Tuning a minibinder against a bacterial carrier domain-containing protein

The target was a bacterial carrier domain-containing protein, or possibly one domain of it: MFQPLDSPQPKQLPRTVEEVVDILFSDLLLRDRVIMATLSEEELDSSVYLALAKSIRKEFGLYNGNDHLIESCRSYLGREYDSFEDPAMVIIKELWRKIRANHHLRLVKA

The starting design was an 85-residue minibinder: DGYIEVKINVKKLDKSLKKLTKKAKKIAKKLNKKQKKKLKAALKAAIKYIKESKEEEFIVNIIVMPNMVAFVLGSKNPSTFVVSL

Predicted complex (target, then binder):
Amino acid sequence: MFQPLDSPQPKQLPRTVEEVVDILFSDLLLRDRVIMATLSEEELDSSVYLALAKSIRKEFGLYNGNDHLIESCRSYLGREYDSFEDPAMVIIKELWRKIRANHHLRLVKA
Amino acid sequence: DGYIEVKINVKKLDKSLKKLTKKAKKIAKKLNKKQKKKLKAALKAAIKYIKESKEEEFIVNIIVMPNMVAFVLGSKNPSTFVVSL
């Protein structure tokens, strides 16, 4: 049974992919955002997934009681993402998309 | 560490760009000839963007990492120019 969004709790976990992405975006060092911006989508799995997924589970309760966040992740599945995509990867890919949109990365070739 | 911050002020644009270039030259001292060429290309691209931006004031961060240098422009239309070393 949910509690309403505006119900007071001393500590309240973010309930949506967008909220988690905003928190992660603001908490990342500028260097780390630039590194992520240089990655291809395929490289997210091999380069950042393990570390970020661990942080997401620990800090936001993904797979550990945050049913709203899980539901939010699952709402992305089946159209924008493969129906079998890991919820943590949904968050990581959405973060990556926000980073690329905010940095307008330009790889300079010499 | 590789965080260098330069404030760009359009009223003092030549002075701001000279400071940016001086910081980049300091980085270049630790680079080989091929890497210096790459850094110069990124600096040139960043300077062109700064001159075209029409903003009065913003921050440029230079981020130096073992495998890359990034010029991060904190303008209203942000852009990040990256070169692989």

The modelled site had two parts. A target helix presented Leu30, Arg31, Val34, Ile35 and Thr38 to the face of the binder's sheet, while a target strand, His104 to Val108, paired with the binder's fourth strand. The binder's second helix lay beside target Arg106, Val108 and Ala110. All structures and binding effects here were predicted, not measured. Each round mutated the best design so far, the incumbent.

Round 1 tried T80V in the fourth strand. Binder Thr80 hydrogen-bonded to target His103, lay against His103 and Leu105, and joined in the backbone pairing. Introduced into this binder, T80V was a neutral change for predicted binding and was not kept. Valine retained the Leu105 contact and paired with the backbone of target His104 and Arg106, suggesting that the threonine hydroxyl was dispensable.

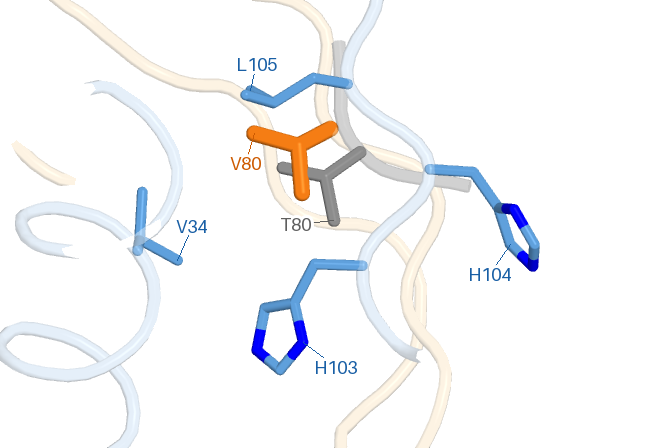
T80V, with the old side chain in gray, the new one in orange, and target Val34, His103, His104 and Leu105 in blue. Dashes in these pictures mark polar contacts in a single prediction; the text goes by what most predictions agree on, which may be fewer bonds.

Round 2 combined Y3E, T80I and F81V. Binder Tyr3, in the first strand, rested on target Leu30 and Arg31 and hydrogen-bonded to the Arg31 backbone. Thr80 sat on target His103 and Leu105, and Phe81 on Arg106 and Val108. Honestly, the triple mutant looked like an improvement in the model, and it became the incumbent. Ile80 lay against His103 and Leu105, while Glu3 and Val81 only grazed the old partners. Isoleucine may have suited that largely nonpolar spot, but no single mutation could be given the credit.

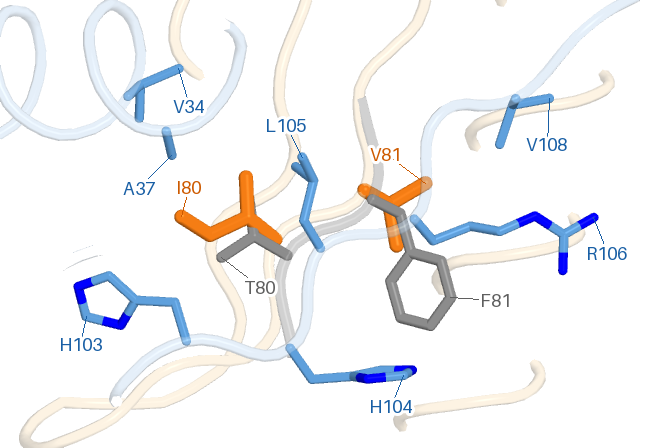
T80I and F81V, with target Val34, Ala37, His103 through Arg106, and Val108.

Round 3 made A42R in the second helix, where the alanine just brushed target Val108. The computed verdict on A42R against the target: strongly unfavorable. Arginine reached target Ala110, but contacts shifted across the interface, with binder Lys38 losing Ala110, Ile63 losing Leu30 and Val82 losing Thr38. Despite some gains elsewhere, the long side chain probably pushed the binder into a poorer fit.

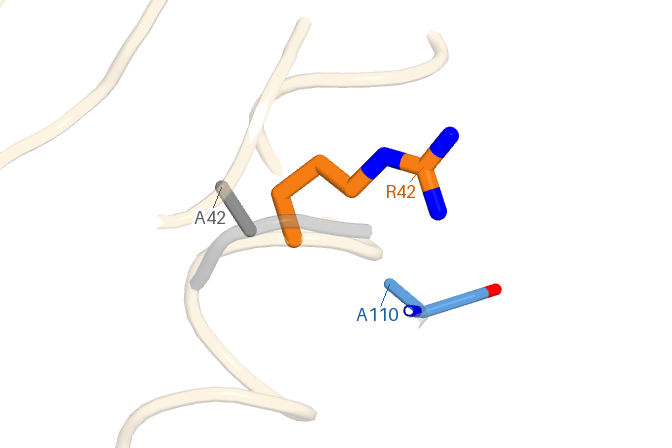
A42R near target Ala110, with the old binder superimposed on the new one.

Round 4 tested I63N in the second strand, where isoleucine sat against target Leu30 and Arg31. In the presence of I63N, predicted binding appeared greatly diminished. The binder could no longer be placed reliably, so there were no new contacts to read. A small polar amide was presumably a poor partner for leucine and the hydrocarbon stem of arginine.

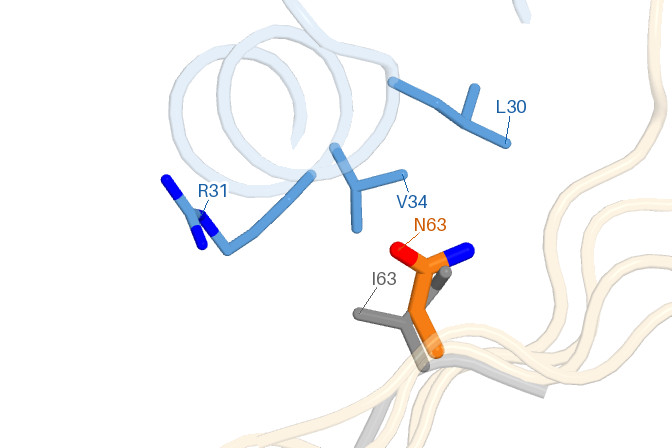
I63N, with target Leu30, Arg31 and Val34.

Round 5 brought V81D, replacing a fourth-strand valine that lightly touched target Arg106 and Val108. Introduced here, it was predicted to be neutral for binding, and valine stayed. Aspartate contacted both residues and formed a salt bridge with Arg106, while binder Tyr49 lost its contact with that arginine. One interaction may simply have been traded for another.

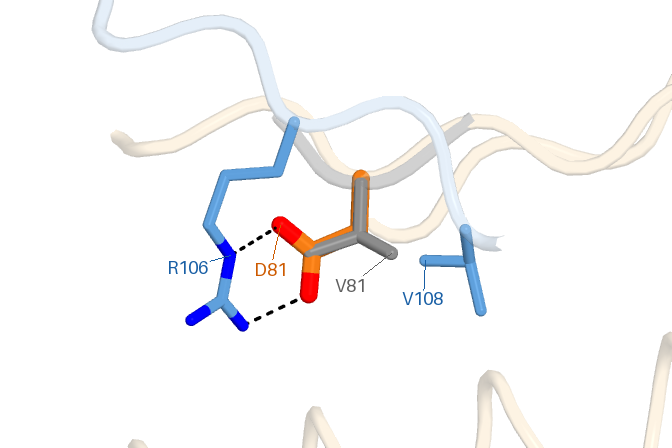
V81D, with target Arg106 and Val108.

Round 6 tried Y49E in the second helix, where the tyrosine leaned on target Arg106. The mutant looked like an improvement in the prediction and became the incumbent. Glu49 made only glancing contact with target His104 and Arg106, and binder Val83 settled against target Val108. A negative charge near the arginine plausibly helped, since electrostatic attraction does not require tight packing.

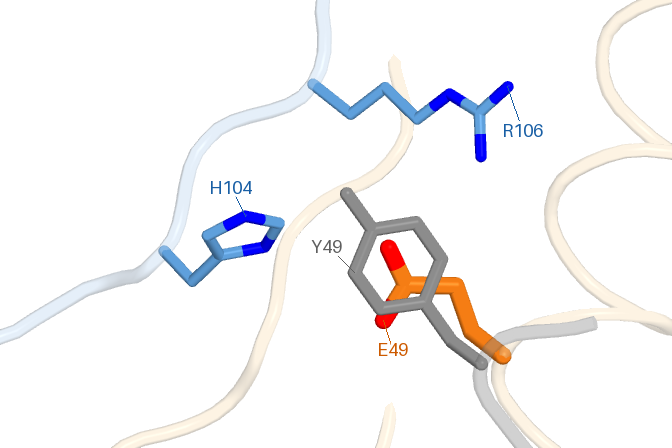
Y49E, with target His104 and Arg106.

Round 7 combined G2E, I80T and V83I. Binder Gly2 had no lasting target contact, Ile80 nestled among target Val34, His103 and Leu105, and Val83 touched Val108. The predicted effect of the trio: strongly unfavorable. Thr80 kept the backbone pairing and the Leu105 contact, but exchanged packing against Val34 and His103 for a hydrogen bond to His103. Glu2 found no partner, and Ile83 still met Val108. Lost nonpolar contact at position 80 was a possible cause, though either companion mutation could have been responsible.

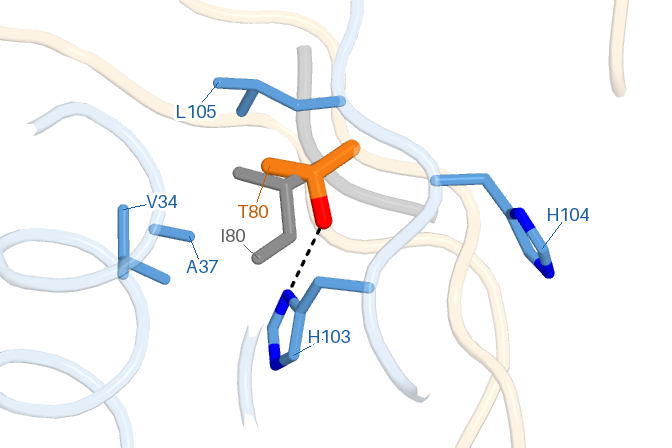
I80T, with target Val34, Ala37, His103, His104 and Leu105.

Round 8 made N77S in a binder loop, where the asparagine lay against target Asn102. With N77S present, modelled binding appeared unaffected, and the incumbent stood. The shorter serine scarcely reached Asn102, which suggested that this contact contributed little.

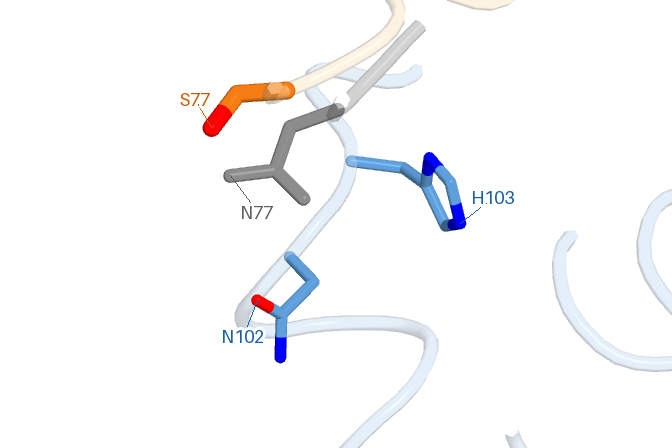
N77S, with target Asn102 and His103.

Round 9 tested A70E in the third strand, where alanine faced and touched target Val34. Introduced into this binder, A70E was a major setback for predicted binding. No trustworthy arrangement of the complex emerged. Glutamate likely forced both bulk and charge into a tight, nonpolar space between the binder's sheet and the target's helix.

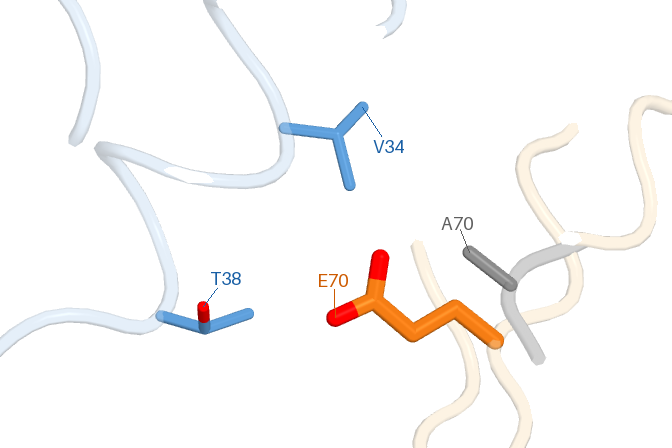
A70E, with target Val34 and Thr38.

Round 10 tried I63Y, replacing the second-strand isoleucine that contacted target Leu30 and Arg31. The mutant looked like a step forward in the model and became the incumbent. Tyrosine kept both contacts and extended to target Val34. Elsewhere, binder Asp1 gained a salt bridge with Arg31, Val72 met Val34, and the Ser75 backbone hydrogen-bonded to target Arg33, although Asn61 eased away from Leu30. Taken with I63N, this suggested that the position rewarded a large side chain able to cover the helix's nonpolar surface.

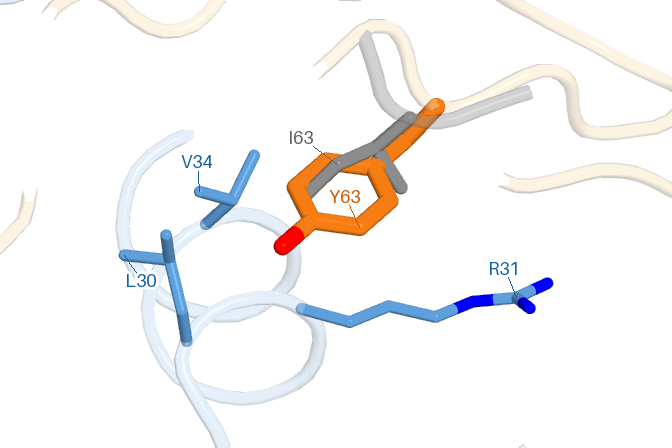
I63Y, with target Leu30, Arg31 and Val34.

Round 11 introduced N9P at a first-strand position with no consistent target contact. The computed verdict: strongly unfavorable. Proline did not engage the target either, yet the Asp1 salt bridge and the contact between binder Tyr63 and target Val34 disappeared amid other rearrangements. Proline lacks a backbone amide hydrogen and restricts the chain's angles, so it may have distorted the sheet supporting the interface.

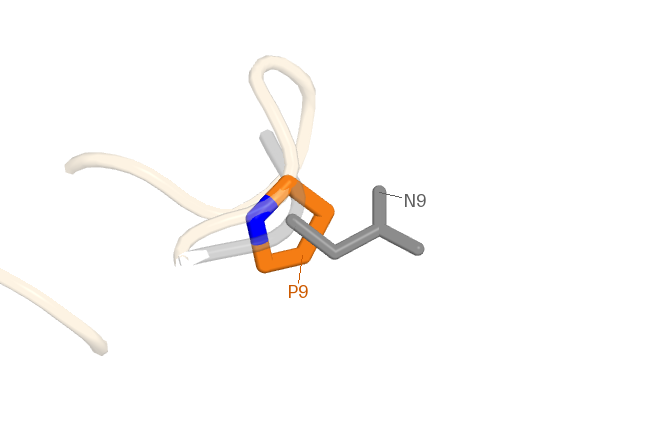
N9P, with no target residue near enough to draw.

Round 12 made S84A near the end of the fourth strand, where serine had no regular partner on the target. In its presence, predicted binding appeared unchanged, and serine was retained. Alanine also stayed clear of the target, so the lost hydroxyl apparently mattered little.

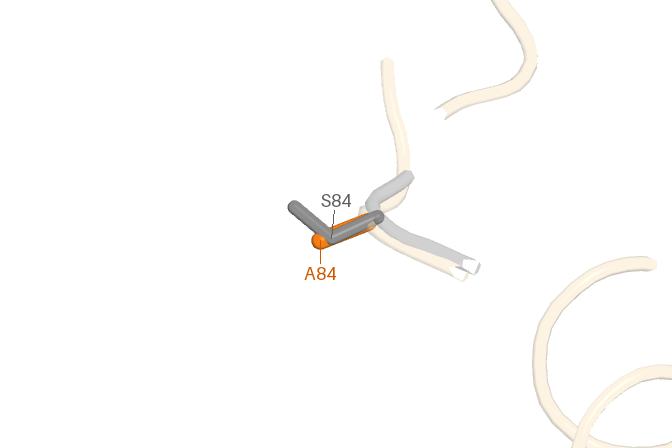
S84A, with no target residue within drawing range.

Round 13 tested K48E, reversing the charge of a second-helix lysine that did not steadily touch the target. Introduced here, K48E was neutral for computed binding and was not adopted. Glu48 did form a salt bridge with target Arg106. With binder Glu49 already nearby, another acid may have been redundant, and exposed salt bridges often barely repay the cost of displacing water.

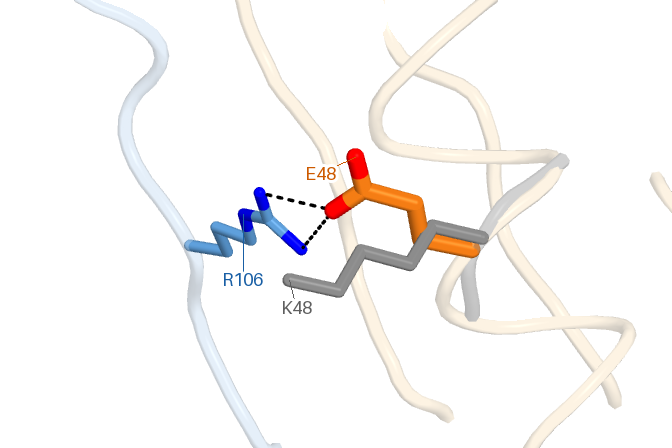
K48E, with target Arg106.

Round 14 tried S79P at the start of the fourth strand, where serine skimmed target His104. Honestly, the mutant looked like a big step backward in the prediction. Proline skimmed His104 too, but neighboring binder Pro78 lost its backbone pairing with that residue and bonded to His103 instead. Binder Val72 and Ser75 also lost their contacts with target Val34 and Arg33. Two consecutive prolines probably bent the approach to the paired strand.

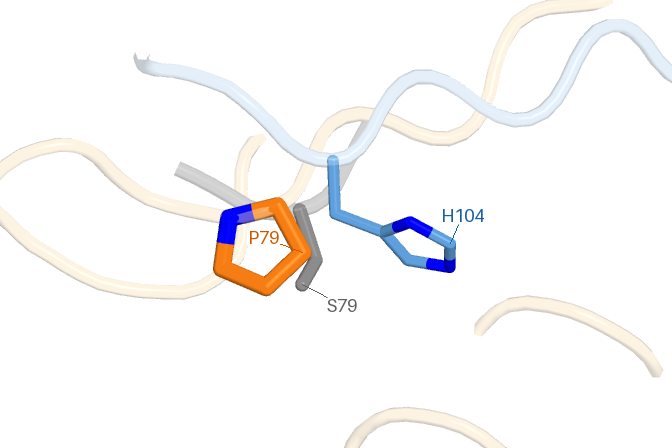
S79P, with target His104.

Round 15 made E56D, at a binder loop residue without a stable target contact. The predicted verdict: no real effect, so the incumbent remained. Aspartate kept the charge and likewise found no partner, presumably leaving the interface undisturbed.

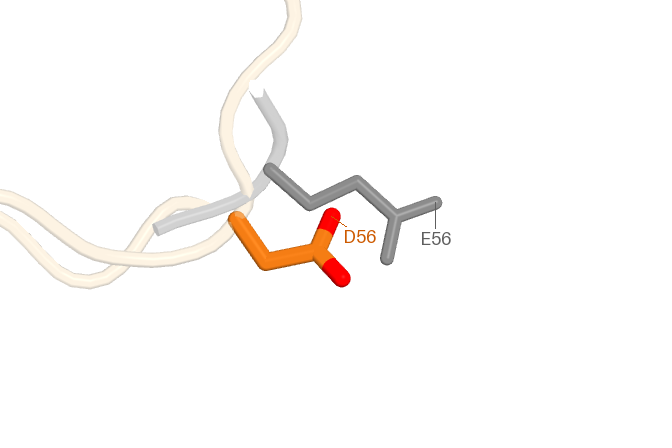
E56D, with no target residue close enough to show.

Round 16 tested N61T in the second strand, where asparagine now only grazed target Leu30. In the presence of N61T, modelled binding appeared diminished. Threonine made no persistent contact with the target. So faint a change in contacts did not readily explain the decline.

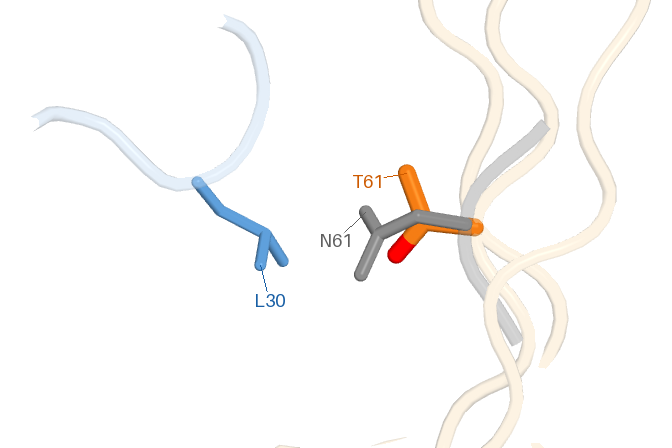
N61T, with target Leu30.

Round 17 tried K48R, again replacing the second-helix lysine that lacked a steady partner. Introduced into this binder, it was predicted to be neutral, and lysine stayed. Arginine did not engage the target either. Together with K48E, this suggested that the position tolerated either charge.

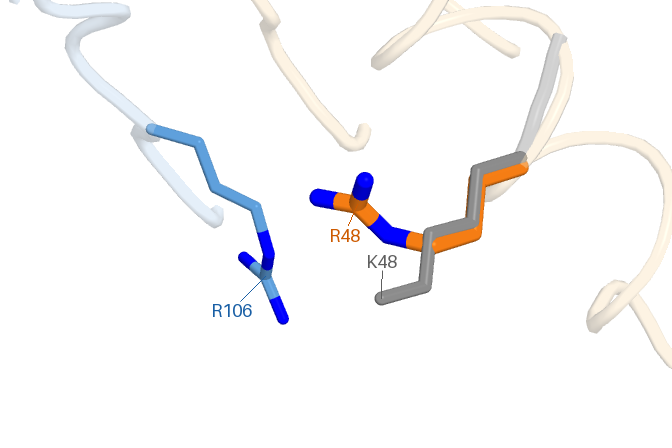
K48R, with target Arg106.

Round 18 made A70Y at the third-strand alanine, by now in light contact with target Val34. The mutant looked like a large step backward in the model, which could not settle on how the proteins met. Since both glutamate and uncharged tyrosine fared badly here, lack of room was the simplest inference.

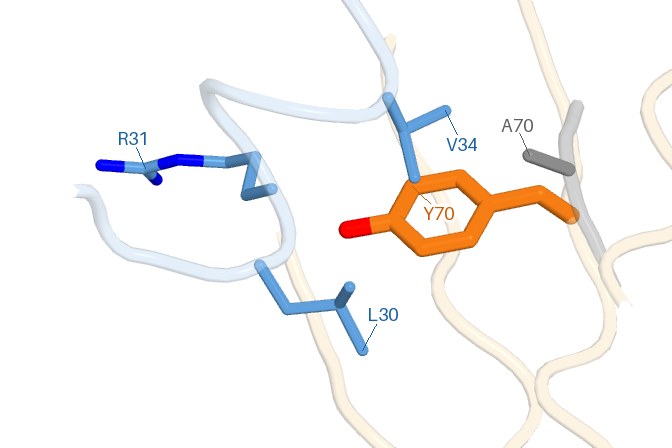
A70Y, with target Leu30, Arg31 and Val34.

Round 19 tested A45S in the second helix, where alanine lay just within reach of target Arg106 and Val108. The computed effect on binding: strongly unfavorable. Serine gained a hydrogen bond to Arg106, but binder Asp1, Ser75 and Pro78 lost their respective bonds to target Arg31, Arg33 and His104. As with S79P, Pro78 switched to His103, so accommodating the hydroxyl may have shifted the wider interface.

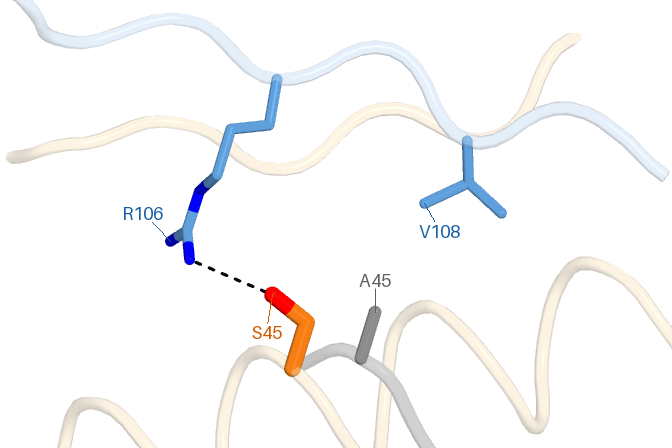
A45S, with target Arg106 and Val108.

The best design overall was the incumbent from round 10, carrying Y3E, Y49E, I63Y, T80I and F81V. It was predicted to bind far better than the start, with a confidently modelled interface.

Its sequence was: DGEIEVKINVKKLDKSLKKLTKKAKKIAKKLNKKQKKKLKAALKAAIKEIKESKEEEFIVNIYVMPNMVAFVLGSKNPSIVVVSL

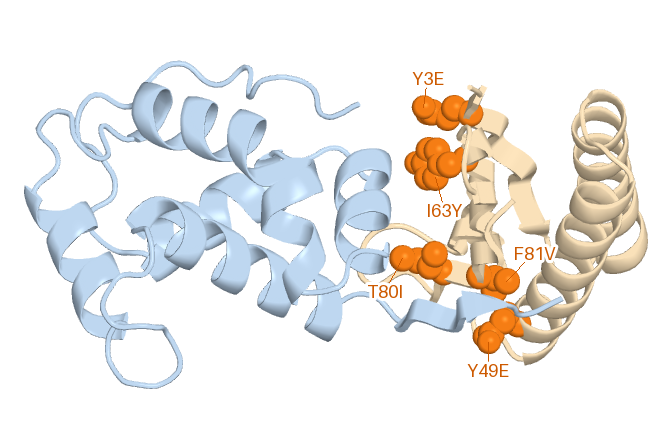
The final complex, with the target in pale blue, the binder in pale orange, and side chains that differ from the start as orange spheres.

The predictions favored a binder that engaged both parts of the site. Along the target strand, binder Pro78, Ile80 and Val82 made backbone hydrogen bonds with His104, Arg106 and Val108. Branched nonpolar side chains tied that pairing to the target helix, with Ile80 bridging Leu105 and Val34, and Val82 bridging Leu107 and Thr38, although neither residue's benefit was isolated. Over the helix, the preference was for a large aromatic residue at binder position 63, covering target Leu30, Arg31 and Val34, and a small one at position 70. Binder Met65, Met68 and Val72, never varied, completed this nonpolar face.

At the rim, the predictions favored glutamate at binder position 49, which formed a salt bridge with target Arg106 in the final model, while acids at 48 or 81 brought no clear gain. They favored keeping alanine at 42 and 45 and asparagine at 61. They argued against a small polar residue at 63, bulk at 70, and proline at strand positions 9 and 79. Across these models, a new hydrogen bond or salt bridge was no guarantee of progress, especially when the existing strand pairing or helix contacts gave way.